Student: The target is the transcriptional repressor NrdR-like N-terminal domain-containing protein from Candidatus Saccharibacteria: MICIYCLSQKTRVLNSRAHRKNPLVWRRRTCTSCGKIFTSYERPSCDDLLIENSHGESNRFNIGTLTISIYLASQHNKKQALYDSFYIAQTVELEVIKISANRLPNDHINTYDLVKITYSILRRFDEAIAMQYAIQQGYISSIKRQRGRPSIQKNDNY

The starting minibinder is: GDEDRERENRRFRYELDYIAIRLAIASGDEDAMDTIVEFIRAINAGDREAILEILRSAEFLRAILDYYGPDEILRRLGLSEDDQ

This is the structural model for those sequences.
């Protein structure tokens, strides 16, 4: 794996640990060119992780798009958002992979399902972030908190 | 084929997003993710000049520009002049 600091190919693994519940291997790596140490994950590649829009078109899940949506919902604590937004996006990706694995090859989750899954995961981390995300994605009205059921608006954003 | 090229462009986009975000986190600058927001939006809009300007101006992203070069980044994103 190339170094995340200098992009040198001269890296080596210092330590590896399997994740307890997810199909992940955590690795600590060192760059022999710049000497810096970084963490990486190995996980199954899912080139077929597709999200269907409201028009029936399927597109590859974009982790960057989800990350910035979560980040923009986390502006009350930008320092923590720097670290958490990508972690949460990766958690959502793994959950979507698990859900998609139980579906037929042409039965993709849609954008609406992705927003719903993201909201559910965000609630476990921070209710305020989850609410702001739901508002920004049109899932819940900004002026109303639903008792037991969120208001749902269909769109192709996540 | 066009389908194979589109698939390769999407794979590169995923890798580019991943690397850019990892560099932002590694910088430790709490404002680095604001730059990532602009970068992701520029890519989503297909804005070739904004993509390259962000890569030139953000110190923590410069390694991406140095490693790939501007023409290769745009080509692998499906945004070369031949794609227009």
């Amino acid at each position: 794996m190339i170094c995340i600091y200098c992009l040198s190919q001269k890296t080596r693994v210092l330590n590896s640990r399997a994740h307890r519940k997810n199909p992940l291997v955590w690795r600590r790596r060192t760059c022999t060119s710049c000497g810096k140490i970084f963490t990486s994950y190995e996980r199954p590649s899912c080139d077929d992780l597709l999200i269907e829009n409201s028009h029936g078109e399927s597109n590859r899940f974009n982790i960057g798009t989800l990350t910035i949506s979560i980040y923009l919902a986390s502006q009350h604590n930008k320092k923590q958002a720097l670290y958490d937004s990508f972690y949460i996006a990766q958690t959502v990706e793994l959950e979507v992979i698990k859900i998609s694995a139980n579906r037929l090859p042409n039965d993709h989750i849609n954008t609406y399902d992705l927003v719903k899954i993201t909201y559910s995961i965000l609630r476990r981390f921070d209710e305020a972030i989850a609410m702001q995300y739901a508002i920004q994605q049109g899932y819940i009205s900004s002026i109303k908190r639903q008792r037991g059921r969120p208001s749902i608006q269909k769109n192709d954003n996540y | 084929g066009d389908e194979d090229r589109e698939r390769e462009n999407r794979r590169f986009r995923y890798e580019l997003d991943y690397i850019a975000i990892r560099l932002a986190i590694a910088s430790g600058d709490e404002d680095a993710m604001d730059t990532i927001v602009e970068f992701i939006r520029a890519i989503n809009a297909g804005d070739r000049e904004a993509i390259l300007e962000i890569l030139r101006s953000a110190e923590f992203l410069r390694a991406i520009l140095d490693y790939y070069g501007p023409d290769e980044i745009l080509r692998r994103l499906g945004l070369s002049e031949d794609d227009q």

Tutor: Every structure and binding outcome here is predicted, not measured.

Student: Should E30P go into the affinity-maturation round?

Tutor: Yes; it is predicted to boost binding and becomes the running best. Both side chains rest against the target's K79, so contacts don't explain the gain. Position 30 opens the binder's second helix, where proline's rigid ring may steady the backbone.

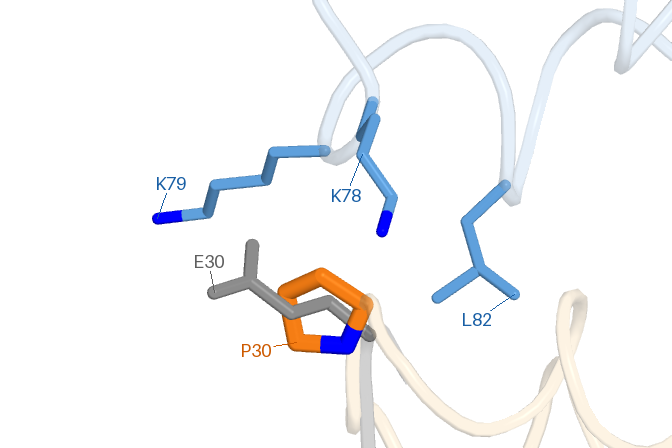
E30P near K78, K79 and L82, with the old side chain gray, the new one orange and target residues blue. Only one of the repeated predictions is pictured each time, with dashes for its possible hydrogen bonds; the text goes by what most predictions agree on, which may be fewer bonds.

Student: Is R7K predicted to improve on the running best?

Tutor: No, it is roughly equal, so R7 stays. This first-helix arginine only grazes the target's D48, and lysine finds no lasting partner.

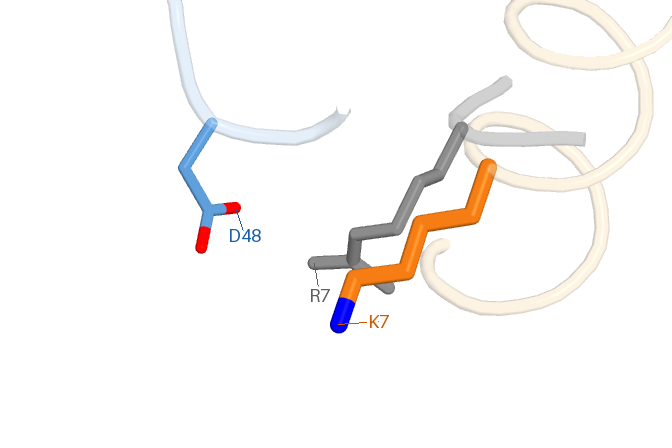
R7K beside the target's D48.

Student: Do D17S and D29Y together strengthen or weaken the complex?

Tutor: They are predicted to weaken it and are dropped. D17 lies against the target's G64, which the shorter serine hardly reaches. In the binder's loop, tyrosine loses D29's faint touch on target L82. Binder P30 and D34 also lose packing, and neither edit can be blamed alone.

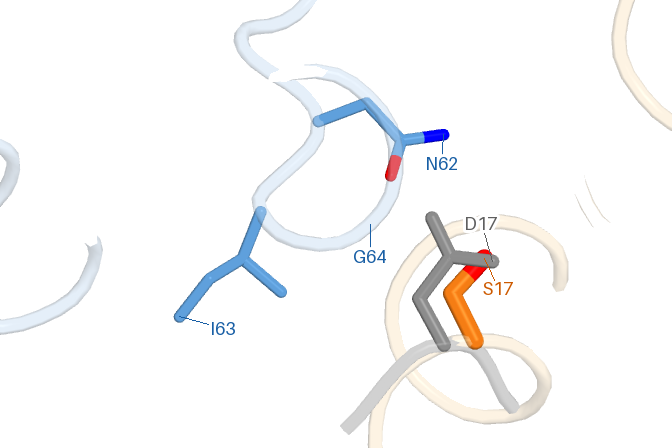
D17S with target N62, I63 and G64.

Student: Should Y67R go forward?

Tutor: Yes; it seems to boost predicted binding and joins the running best. Like tyrosine, this fourth-helix arginine packs against the target's L7, but it also donates a hydrogen bond to that residue's backbone. That bond may help, as may new packing between binder L23 and target Y5.

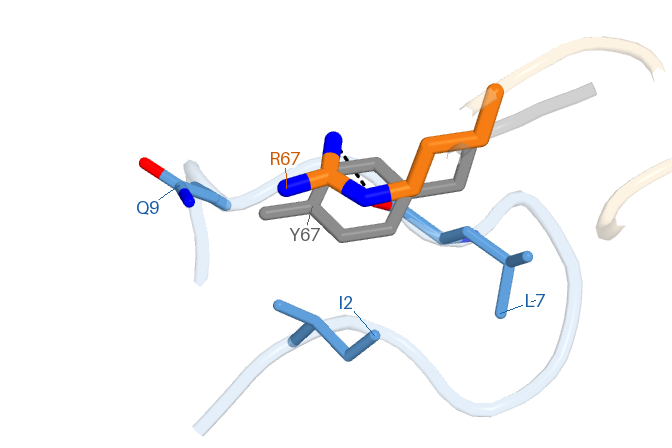
Y67R with target I2, L7 and Q9.

Student: Is the candidate with R13L and I40Q an improvement?

Tutor: No, it is a predicted step backward and is discarded. Leucine cannot make R13's hydrogen bond to the target's N62. Glutamine keeps I40's contact with target I68 but loses G64, and its polar tip may suit that greasy patch poorly. Binder R11 also loses its salt bridge to target D47.

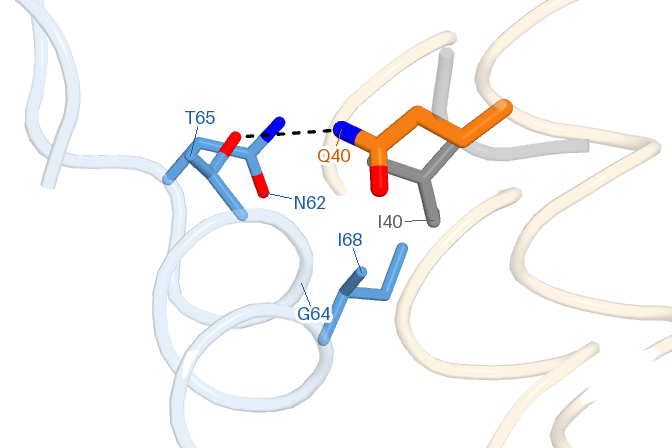
I40Q with target N62, G64, T65 and I68.

Student: What do R10Y and I64V do to the complex?

Tutor: They strengthen it in the prediction, and both enter the running best. R10 sits against the target's R60, positive beside positive. Tyrosine removes that repulsion, packs against target C46, D47 and R60, and hydrogen-bonds to the backbone of F61. Valine reaches target L7 less well than isoleucine, so position 10 looks the likelier source, though this pair cannot establish that.

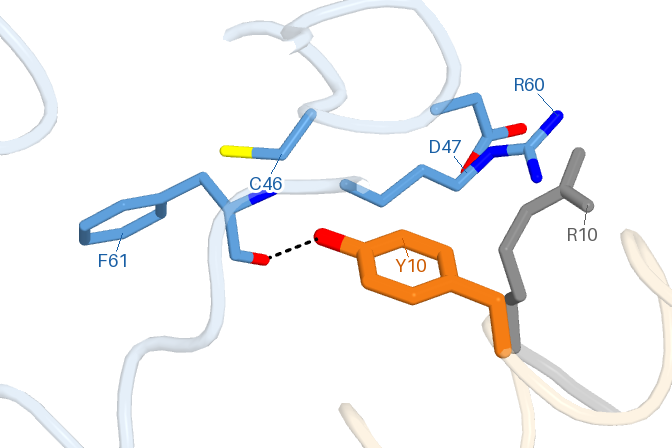
R10Y with target C46, D47, R60 and F61.

Student: Should Y14P and V64W go into the next round?

Tutor: No; they are expected to undermine binding. Y14 packs against the target's C46, I63 and E93 and hydrogen-bonds to E93. Proline loses all of that and, in mid-helix, may distort the backbone. Tryptophan packs against target L7 more fully than valine, but any benefit is hidden in the pair.

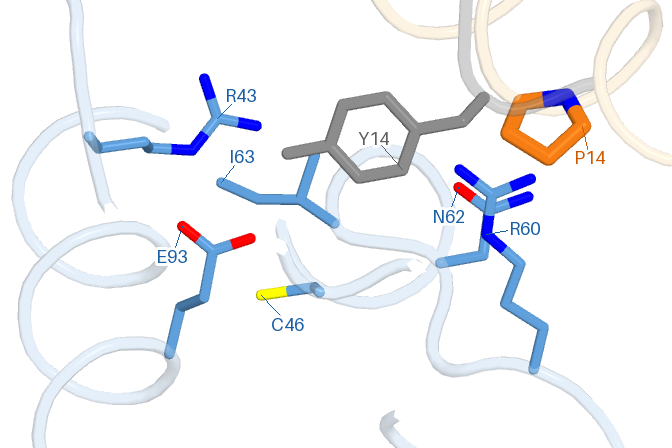
Y14P with target C46, I63, E93 and their neighbors.

Student: Does V37A improve on the running best?

Tutor: No, it is predicted to be roughly equal, so valine stays. V37, in the second helix, touches the target's I68, Y71 and L72; alanine keeps only I68. Binder M33 and I36 now also meet I68, perhaps compensating.

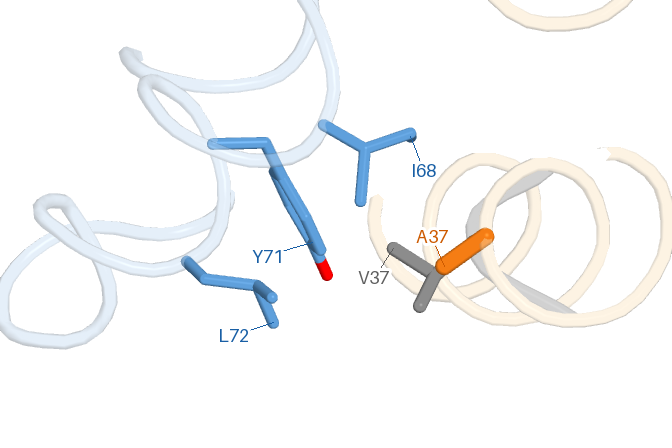
V37A with target I68, Y71 and L72.

Student: Do D34G and R41M strengthen or weaken the complex?

Tutor: Neither, by prediction, and they are left out. Glycine gives up D34's packing and hydrogen bond with target Y71 and its salt bridge to K78. Methionine packs against target I68, which R41 only brushes. The changes may offset each other, or those polar bonds may be worth little near water.

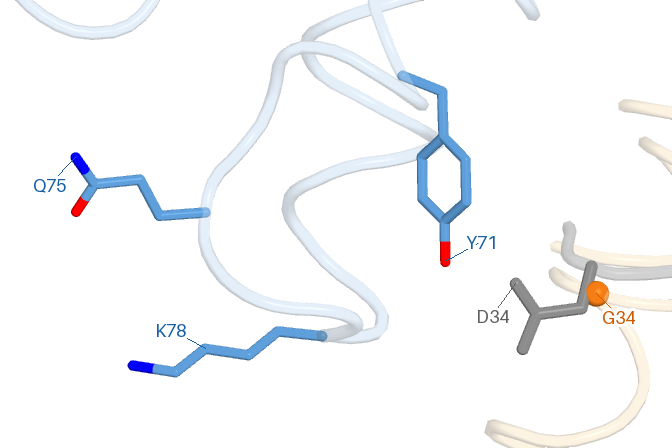
D34G with target Y71, Q75 and K78.

Student: Should V37L go into affinity maturation?

Tutor: It is optional; predicted binding seems unaffected, and the running best keeps valine. Leucine holds the target's I68 and L72 but loses Y71. The position apparently tolerates nonpolar side chains of several sizes.

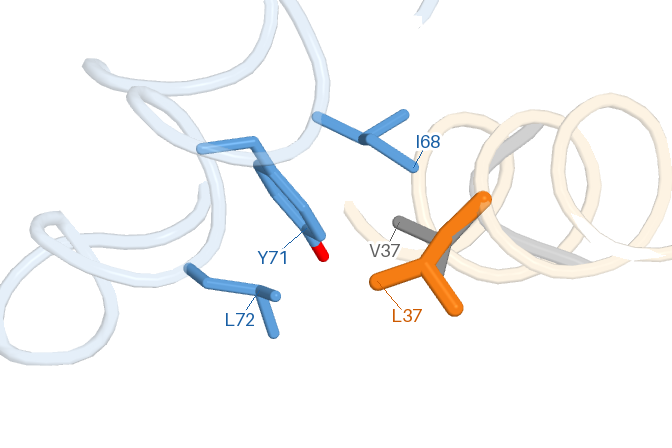
V37L with target I68, Y71 and L72.

Student: Are I19V and V64I an improvement?

Tutor: No, they are computed to be about level and are not adopted. Shortening I19 loses the target's I2 while keeping L7, and isoleucine at 64 regains packing on L7. Little seems to hang on this trade of methyl groups.

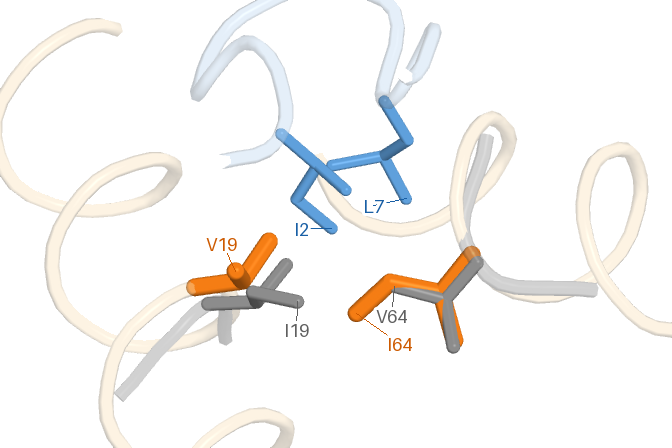
I19V and V64I with target I2 and L7.

Student: What do Y10R and P30E do to the complex?

Tutor: They are predicted to weaken it greatly, so both are rejected. Arginine forms a salt bridge to the target's D48 and a hydrogen bond to D47's backbone, but faces R60's positive charge again and loses C46 and F61. Glutamate only skims target Y71 and K79, whereas proline packs against K78 and K79.

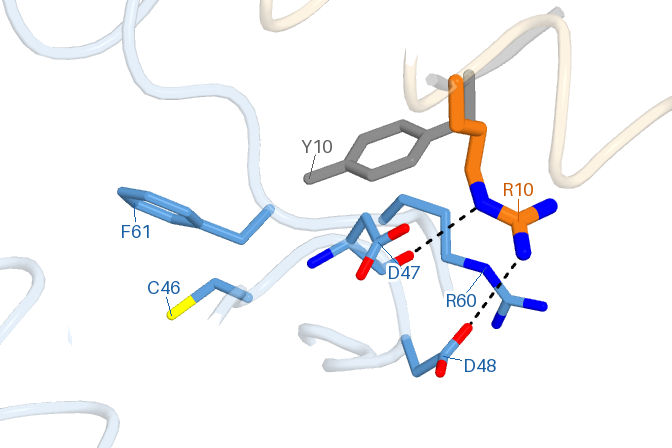
Y10R with target C46, D47, D48, R60 and F61.

Student: Should D34A and N44V go forward?

Tutor: They are optional; modelled binding seems unchanged, and the running best stands. Alanine loses D34's bonds to target Y71 and K78, and valine loses N44's hydrogen bond to target T65, although binder R13 picks up that partner. Again, D34 looks dispensable.

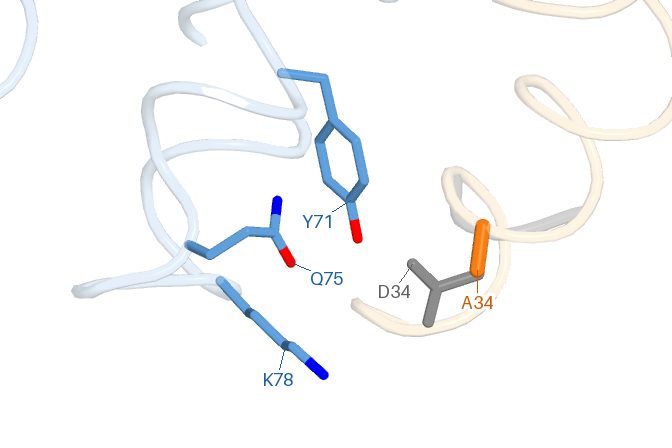
D34A with target Y71, Q75 and K78.

Student: Do I21Q and P30Q improve on the running best?

Tutor: No, they are a predicted step backward and are dropped. Glutamine at 21 keeps the target's F86 but loses T67, while binder R22 and I25 slip off F86. Glutamine at 30 loses proline's packing on target K78 and K79. Either edit could be loosening the fit along this target helix.

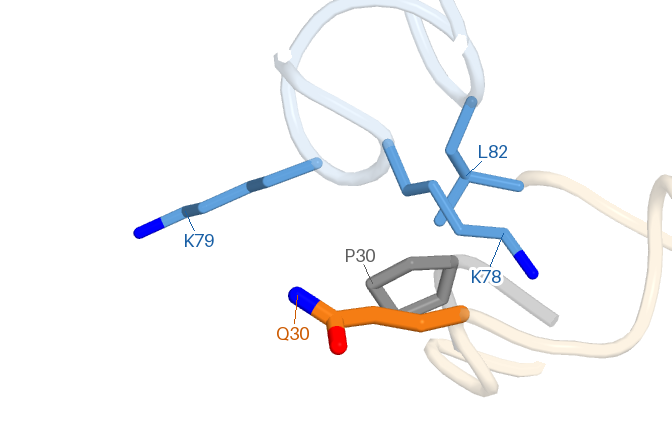
P30Q with target K78, K79 and L82.

Student: Does R41A strengthen or weaken the complex?

Tutor: It is expected to do neither, and R41 remains. Arginine only brushes the target's I68 and L72, so alanine's lack of contact presumably costs little.

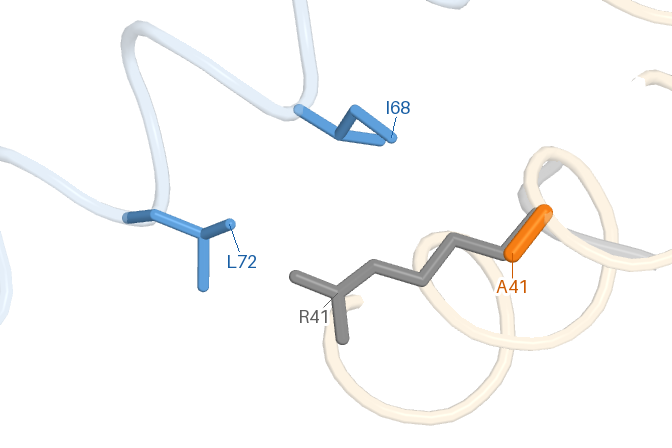
R41A with target I68 and L72.

Student: Should Y10R alone go into the next round?

Tutor: No; it is predicted to undermine binding. Arginine hydrogen-bonds to the backbone of target D47, but loses C46 and F61 and puts like charge beside R60. This isolates tyrosine's advantage. The drop is smaller than with P30E included, consistent with proline helping too.

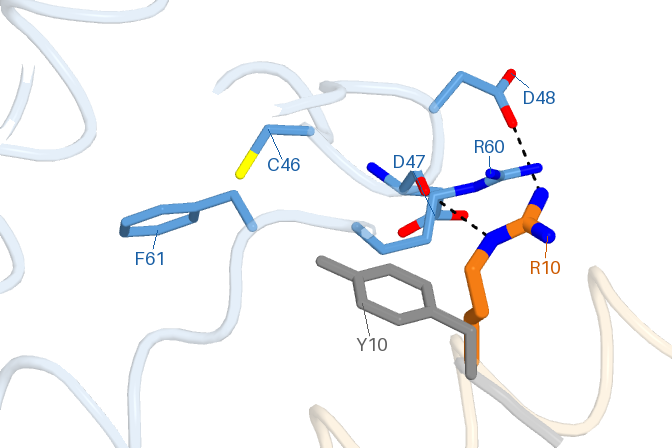
Y10R alone with target C46, D47, D48, R60 and F61.

Student: Are Y10F and D29S an improvement?

Tutor: No, they are predicted to be roughly equal and are not kept. Phenylalanine preserves the packing on target C46, D47 and R60 without the hydrogen bond to F61, suggesting that the uncharged ring matters more than the hydroxyl. Serine, like D29, merely grazes target L82.

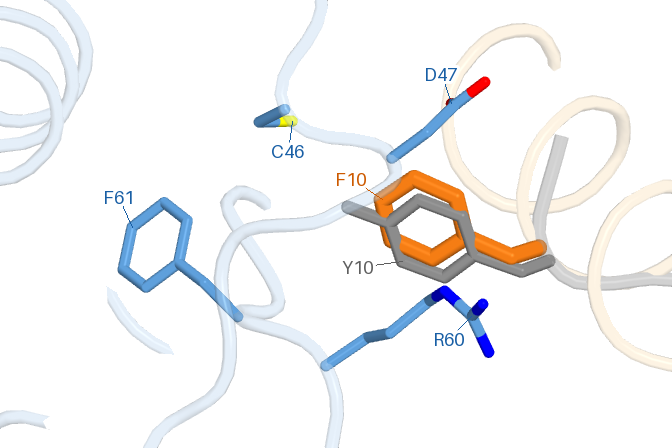
Y10F with target C46, D47, R60 and F61.

Student: Which design is best overall?

Tutor: The one carrying R10Y, E30P, I64V and Y67R, predicted to bind far better than the start: GDEDRERENYRFRYELDYIAIRLAIASGDPDAMDTIVEFIRAINAGDREAILEILRSAEFLRAVLDRYGPDEILRRLGLSEDDQ

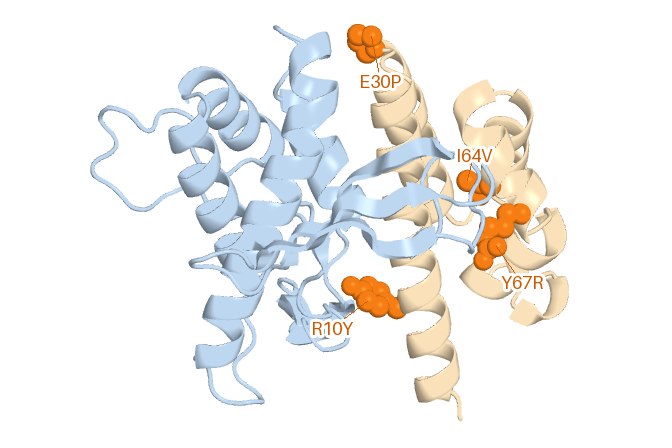
The final complex, with the target pale blue, the binder pale orange and the changed side chains as orange spheres.

Student: What does this target want from a binder?

Tutor: The predictions favor an uncharged aromatic ring at binder position 10, against target C46, D47 and R60. They favor proline at 30, beside target K78 and K79, and arginine over tyrosine at 67, beside target L7.

They also support keeping binder Y14 against target I63 and E93, D17 against G64, and nonpolar I21 and I40 against F86 and I68, though each was changed only alongside another edit. Binder positions 7, 34, 37 and 41 look forgiving. The main thing to avoid is arginine at 10, next to the target's R60; more tentatively, avoid proline at 14 and polar replacements for those isoleucines.